Q: How can a helical binder cover the greasy side chains of a β-sheet while also satisfying the polar groups around them? The target is a bacterial stress-response A/B barrel domain-containing protein, and the replacements are all in a 71-residue minibinder.

Target sequence: MRHIVIFKYKPTATHDQIEKVTAALAELKNTIPGIVAFEHGINDSPEQKNLGYTHVYMFTFEDAAARDEYLPHPKHKEFGQMLEKLDILEDAFVIDYIP

Starting binder: SMKQKQFEKILAFANTMLEVADRSESPEFKEAIQEAAVLLVEENFPIVGPEEGRRLWEKVLAEDAERRAAQ

The two are predicted to dock like this:
Amino acid sequence: MRHIVIFKYKPTATHDQIEKVTAALAELKNTIPGIVAFEHGINDSPEQKNLGYTHVYMFTFEDAAARDEYLPHPKHKEFGQMLEKLDILEDAFVIDYIP
Amino acid sequence: SMKQKQFEKILAFANTMLEVADRSESPEFKEAIQEAAVLLVEENFPIVGPEEGRRLWEKVLAEDAERRAAQ
């Protein structure tokens, strides 16, 4: 199962803050069971085709049960609290699918 | 219209996924993100209707092909 998240960061977000978010997401692979891969990429093209949705993060889970246990996991909730405190996220979009 | 703005946002998500895929050195990640972009857009064709949805999607794909050819 693939869990893909696309972030739109506020104009106030700094490179250091965005790197903290990426590192925190990457660390979830080490602390939450059932995550088999984490990958990410950036589209920061000056063309406005992305409407500010520039950061893509992908988790690959063993199965849907692993994804379902990820969402309420205490470490995922800690990540959410950190992200909320940074106050740098304008919007997010989530895609789940089974290849 | 509100329907057009909603679908435009879907296309923006797909465009980001295509550009990320174009820059990736991981064949597995590239294929996964490209597949996700196609699924996302095609599932949302009904927002503007399948004919208009495909027309707009083909424009995004053509622009992506031009970016890849320019690399």

A: It has to match shape and chemistry together. All structures and effects here come from computation, not experiment.

Q: In the first round, is p.Phe29Tyr good or bad for binding?

A: Bad, by prediction. Phe29, in helix 2, rests against the target's Glu39, His40 and Met58. The added hydroxyl may be hard to accommodate, but the variant has no reliable pose to confirm that.

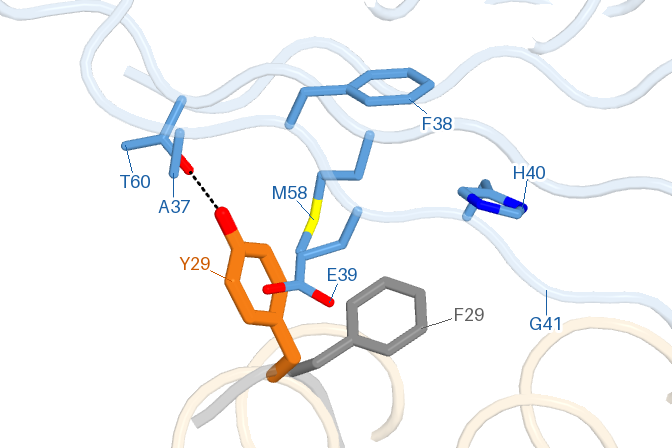
p.Phe29Tyr near target Glu39, His40 and Met58, with the old side chain gray, the new one orange and target residues blue. Throughout, dashed lines are the polar contacts of just the one model drawn; only those that persist from model to model count as bonds in the text.

Q: Is p.Met17Ser an upgrade over the parent sequence, the best design so far?

A: No, a large predicted downgrade. Met17, in helix 1, covers the target's Ile6 and Ile95. Serine's placement is uncertain, but it is probably too short and polar for that patch.

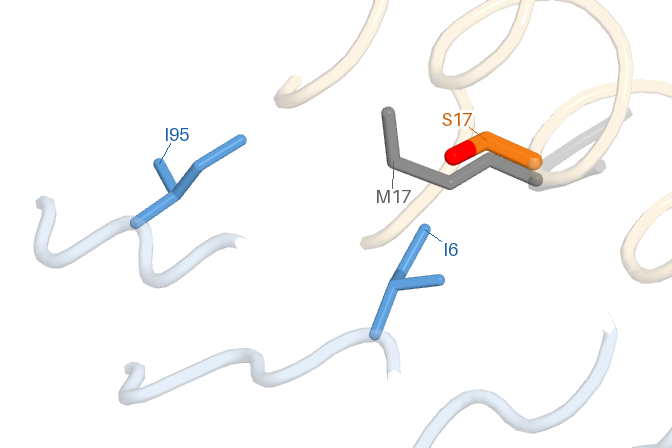
p.Met17Ser beside target Ile6 and Ile95.

Q: Give me a call on p.Ala12Lys: keep, cut, or indifferent?

A: Cut; predicted binding worsens sharply. Ala12 sits against the target's loop residues Asn50 and Leu51. No dependable pose emerges, though a long, charged side chain could crowd that loop.

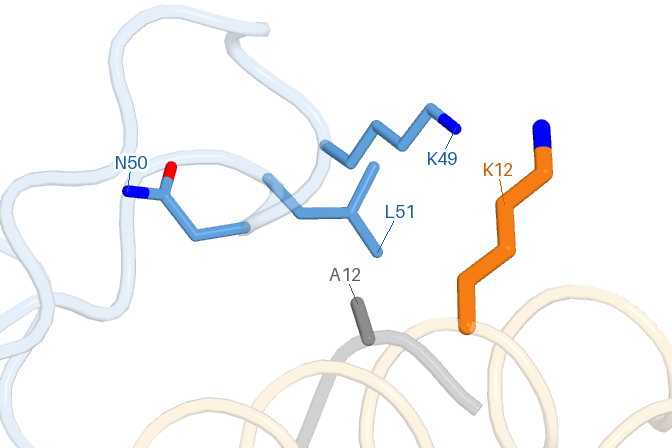
p.Ala12Lys beside target Lys49, Asn50 and Leu51.

Q: Good or bad: p.Val20Tyr?

A: Very bad, in the model. Val20 meets the target's strands at Gly41, Ile42 and Val56. Tyrosine cannot be placed with confidence; its ring may simply be too large.

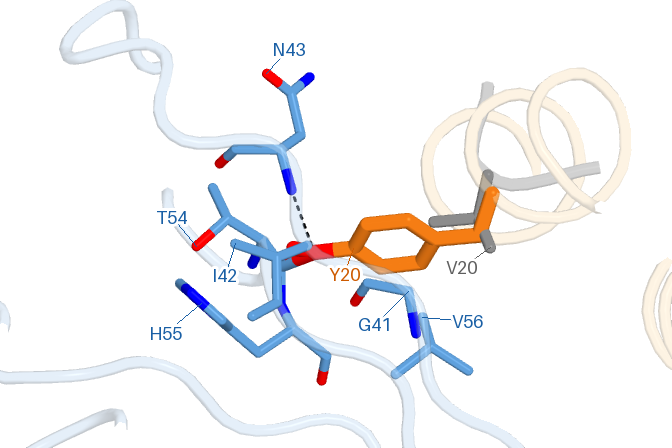
p.Val20Tyr with target Gly41, Ile42 and Val56.

Q: Is p.Thr16Ala an upgrade?

A: No, a steep computed downgrade. Thr16 touches the target's Asn43, Tyr53 and Thr54 and hydrogen-bonds to the Tyr53 backbone. Losing the hydroxyl plausibly matters, although the variant's geometry is unresolved.

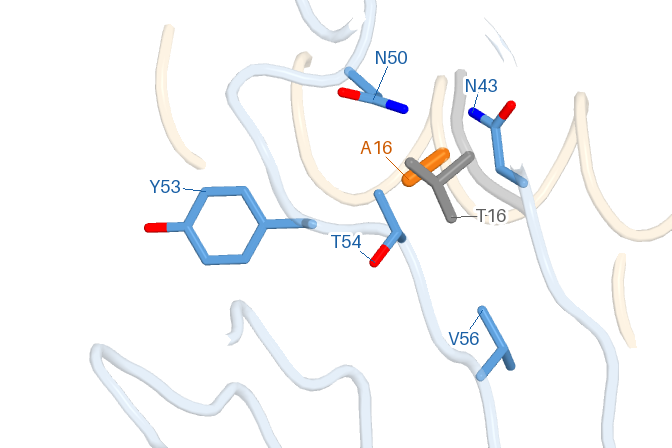
p.Thr16Ala with target Asn43, Tyr53 and Thr54.

Q: Keep, cut, or indifferent on p.Phe13Ile?

A: Keep; predicted binding improves greatly, making this the parent sequence. Both side chains contact the target's Ile6, Tyr53 and Phe93, but binder Ile10 now reaches target Phe93, and binder Leu40 reaches target Ile95. The smaller side chain seems to let both helices settle against the sheet.

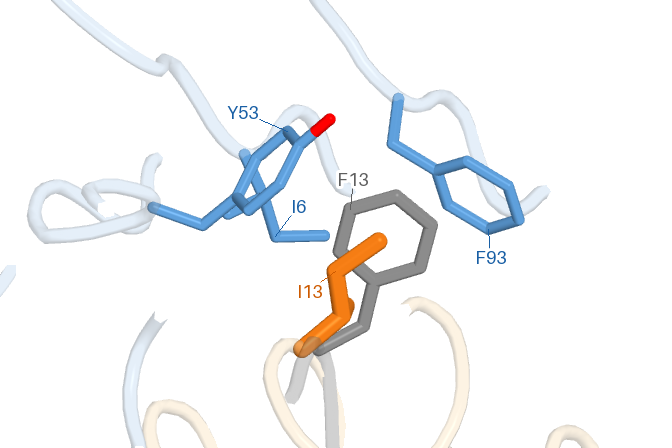
p.Phe13Ile among target Ile6, Tyr53 and Phe93.

Q: On that background, is p.Met17Leu good or bad?

A: Good, by prediction, and it carries forward. Leucine retains target Ile6 and trades target Ile95 for Val56. Binder Ala36 picks up that Ile95, while binder Ile33 leaves target Ile4. Leucine presumably fits better while staying hydrophobic, as serine does not, and this apparently outweighs binder Glu28 nearing the like-charged target Glu39.

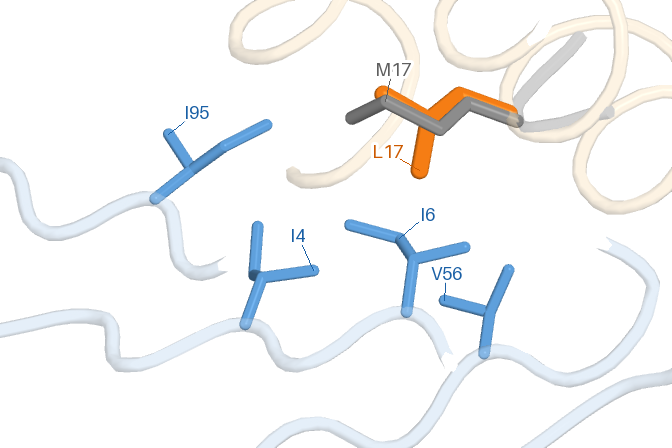
p.Met17Leu with target Ile4, Ile6, Val56 and Ile95.

Q: Is p.Glu19Tyr an upgrade over the parent sequence?

A: Yes, a predicted upgrade, and it joins Ile13 and Leu17. Glu19 hydrogen-bonds to target Asn43; tyrosine lies along the target's Asn43 and Ser45 and hydrogen-bonds to its Asp44. Broader coverage of this loop seems to repay the lost salt bridge between binder Arg23 and target Asp44.

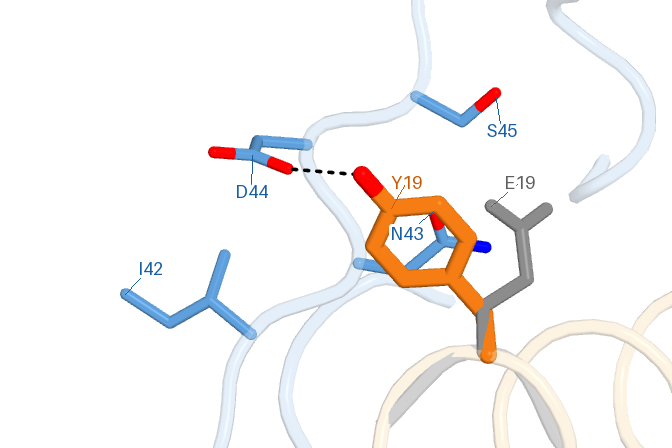
p.Glu19Tyr beside target Asn43, Asp44 and Ser45.

Q: Your call on p.Thr16Leu?

A: Cut; modelled binding is far worse. In this parent sequence, Thr16 hydrogen-bonds to both the target's Asn43 and its Tyr53 backbone. Leucine reaches target Ile6 and Val56 but makes neither bond, probably leaving polar groups covered without partners.

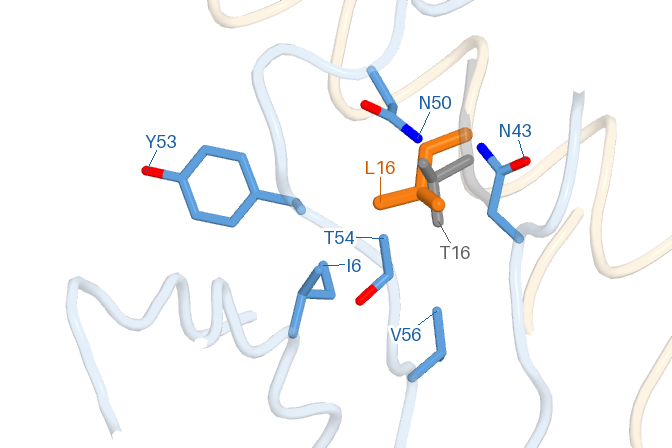
p.Thr16Leu among target Ile6, Asn43, Tyr53 and Val56.

Q: Good or bad for binding: p.Thr16Gly?

A: Very bad, as computed. Both hydrogen bonds go, and glycine only grazes target Asn43. Among other shifts, binder Ala12 loses target Asn50 and binder Ile13 loses target Ile6. Glycine may also loosen the helix.

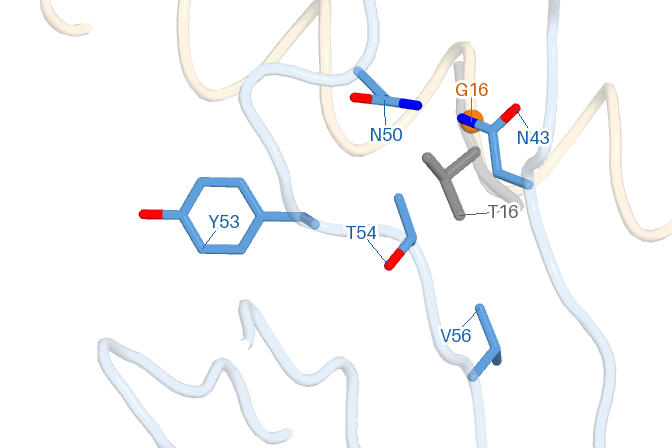
p.Thr16Gly with target Asn43, Asn50 and Tyr53.

Q: Is this round's p.Glu28Asp an upgrade?

A: No, a sideways move in predicted binding, so Glu28 stays. Either acid merely brushes target Arg2, so shortening it probably changes little.

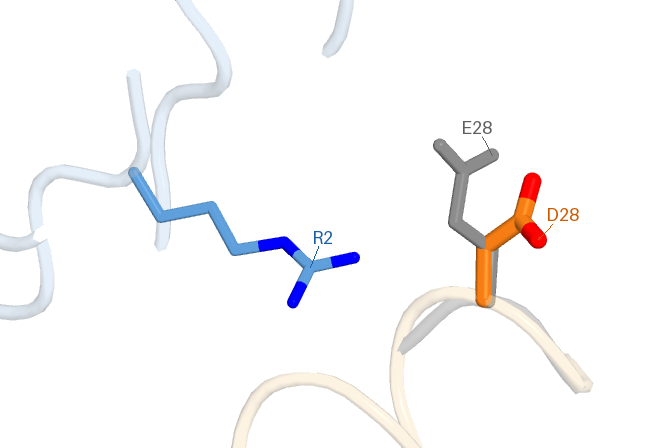
p.Glu28Asp near target Arg2.

Q: Keep, cut, or indifferent: p.Leu39Met?

A: Indifferent; expected binding is about flat, and Leu39 stays. Both lean on target Tyr97, which seems to accept either hydrophobic partner. Binder Lys9 loses its hydrogen bond to target Tyr53 at no evident cost.

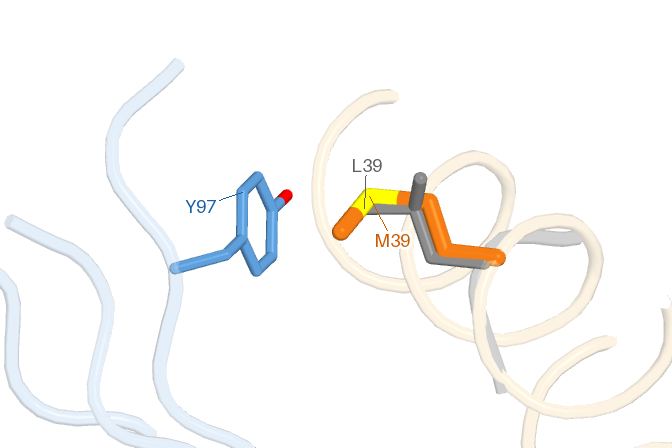
p.Leu39Met beside target Tyr97.

Q: Is p.Ala32Glu good or bad?

A: Very bad, the prediction says. Ala32 nestles against the target's Arg2 and Met58, with a backbone hydrogen bond to its Tyr97. Glutamate keeps these and adds a salt bridge to that Arg2, but losses elsewhere include binder Ser26's hydrogen bond to target Glu39 and binder Val20's contact with target Asn43. The extra bulk probably shifts the binder.

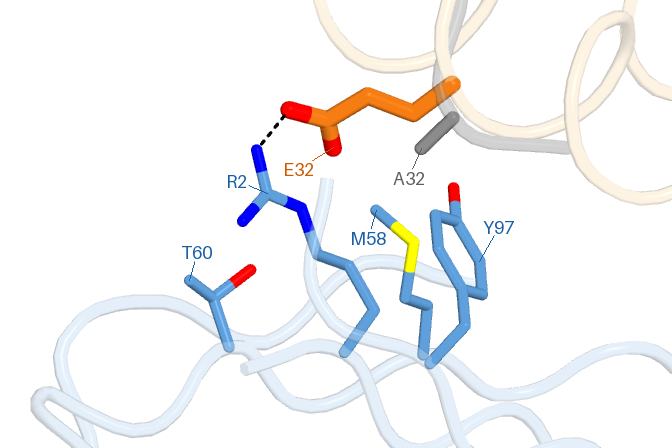
p.Ala32Glu with target Arg2, Met58 and Tyr97.

Q: Does p.Asn15Trp upgrade the parent sequence?

A: No, it's a modelled downgrade. Asn15 skims the target's Asn43, Lys49 and Asn50, whereas tryptophan rests on that Lys49. Binder Lys9 loses its bond to target Tyr53, but that also happens with the neutral p.Leu39Met, so the contacts leave this result unexplained.

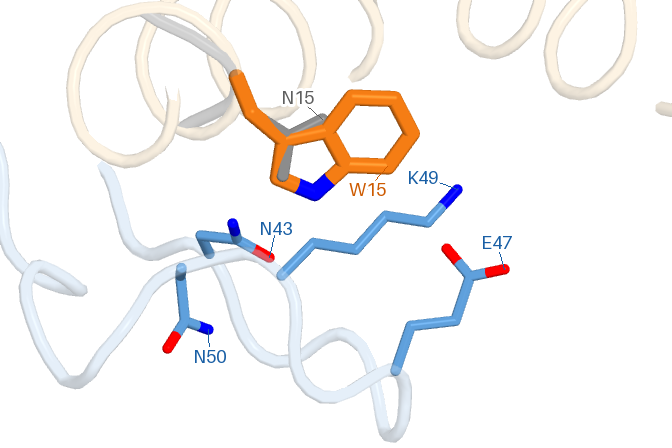
p.Asn15Trp near target Asn43, Lys49 and Asn50.

Q: What's the call on p.Val20Phe?

A: Cut; predicted binding falls steeply. Valine now touches the target's Gly41, Ile42 and Asn43, while phenylalanine meets its His40, Gly41 and Val56. Binder Phe29 loses target His40, and binder Ser26 loses its bond to target Glu39. Together with the tyrosine round, this suggests too little room for a ring.

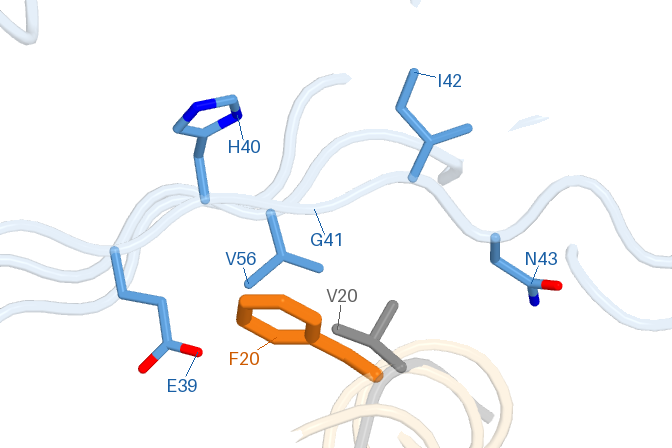
p.Val20Phe among target His40, Gly41, Ile42 and Val56.

Q: Good or bad: p.Tyr19Pro?

A: Bad, in the model. Proline keeps target Asn43 but gives up tyrosine's contact with target Ser45 and hydrogen bond to target Asp44. Lacking a backbone NH, it may also distort helix 1. New loop contacts from binder Asn15 apparently fail to compensate.

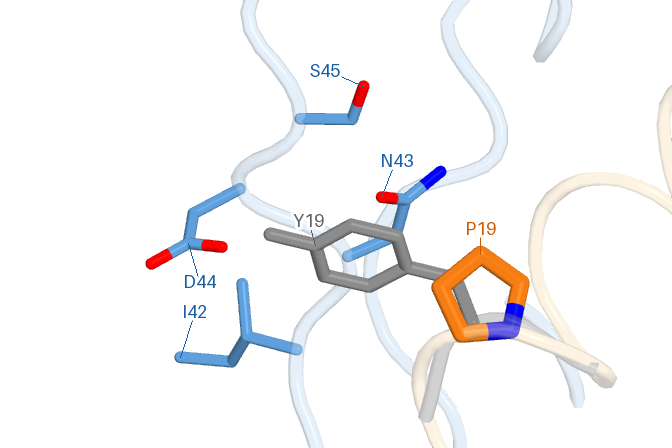
p.Tyr19Pro beside target Asn43, Asp44 and Ser45.

Q: Is p.Ala32Leu an upgrade?

A: No, a large predicted downgrade. Of alanine's target partners, leucine retains Arg2 but loses Met58 and the backbone bond to Tyr97. Binder Ser26 again parts from target Glu39. Since charged and greasy replacements both suffer, size is the likely problem.

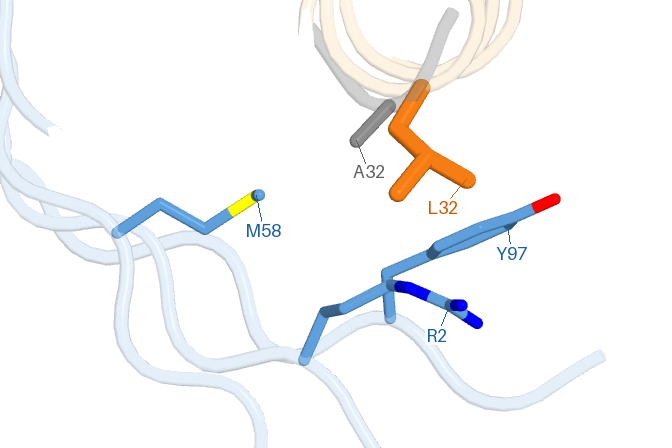
p.Ala32Leu with target Arg2, Met58 and Tyr97.

Q: Keep, cut, or indifferent on p.Thr16Val?

A: Cut; computed binding worsens. Valine touches the target's Asn43, Asn50 and Tyr53 without threonine's hydrogen bonds. It has nearly threonine's shape and costs less than alanine, glycine or leucine, suggesting that both shape and hydroxyl count.

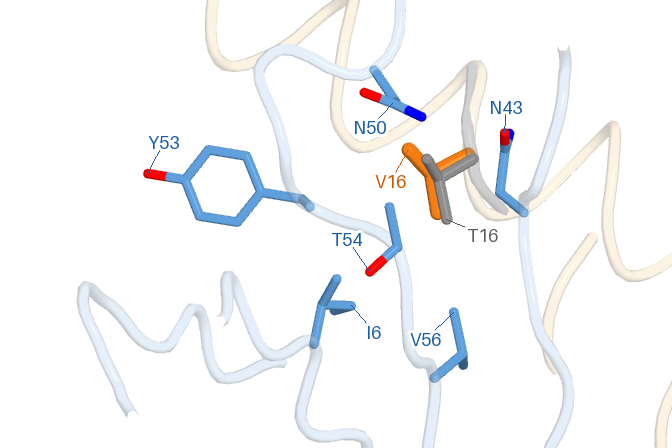
p.Thr16Val with target Asn43, Asn50 and Tyr53.

Q: Which design ranks best overall?

A: The one carrying p.Phe13Ile/p.Met17Leu/p.Glu19Tyr. It is predicted to bind far better than the start, with a confidently modelled interface.

Its sequence: SMKQKQFEKILAIANTLLYVADRSESPEFKEAIQEAAVLLVEENFPIVGPEEGRRLWEKVLAEDAERRAAQ

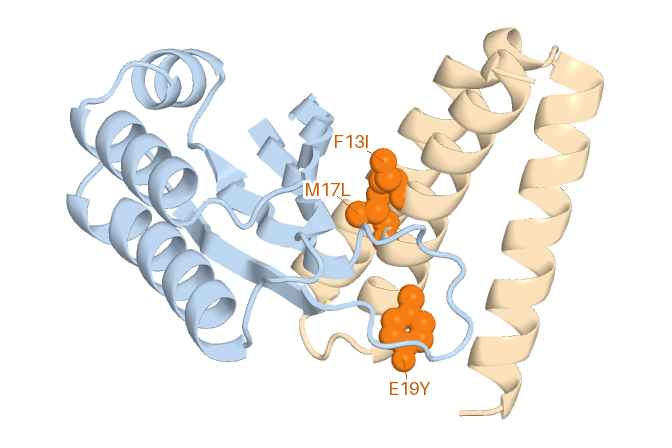
The whole complex, with the target pale blue, the binder pale orange and the side chains of p.Phe13Ile/p.Met17Leu/p.Glu19Tyr as orange spheres.

Q: So what does this target want from a binder?

A: The predictions favor medium-sized aliphatic side chains over the sheet: binder Ile13 and Leu17 against the target's Ile6, Tyr53, Val56 and Phe93. Along the target's loops, they favor binder Thr16 for its shape and hydroxyl, and binder Tyr19 for its ring and hydrogen bond. In binder helix 2, phenylalanine is preferred to tyrosine at 29, while 28 accepts either acid and 39 accepts leucine or methionine.

They also favor keeping binder Ala12, Val20 and Ala32 small, and avoiding serine at 17, proline at 19 and tryptophan at 15. In these models, a new salt bridge or greasy contact seems a poor trade where it crowds a tight spot or removes Thr16's hydrogen bonds.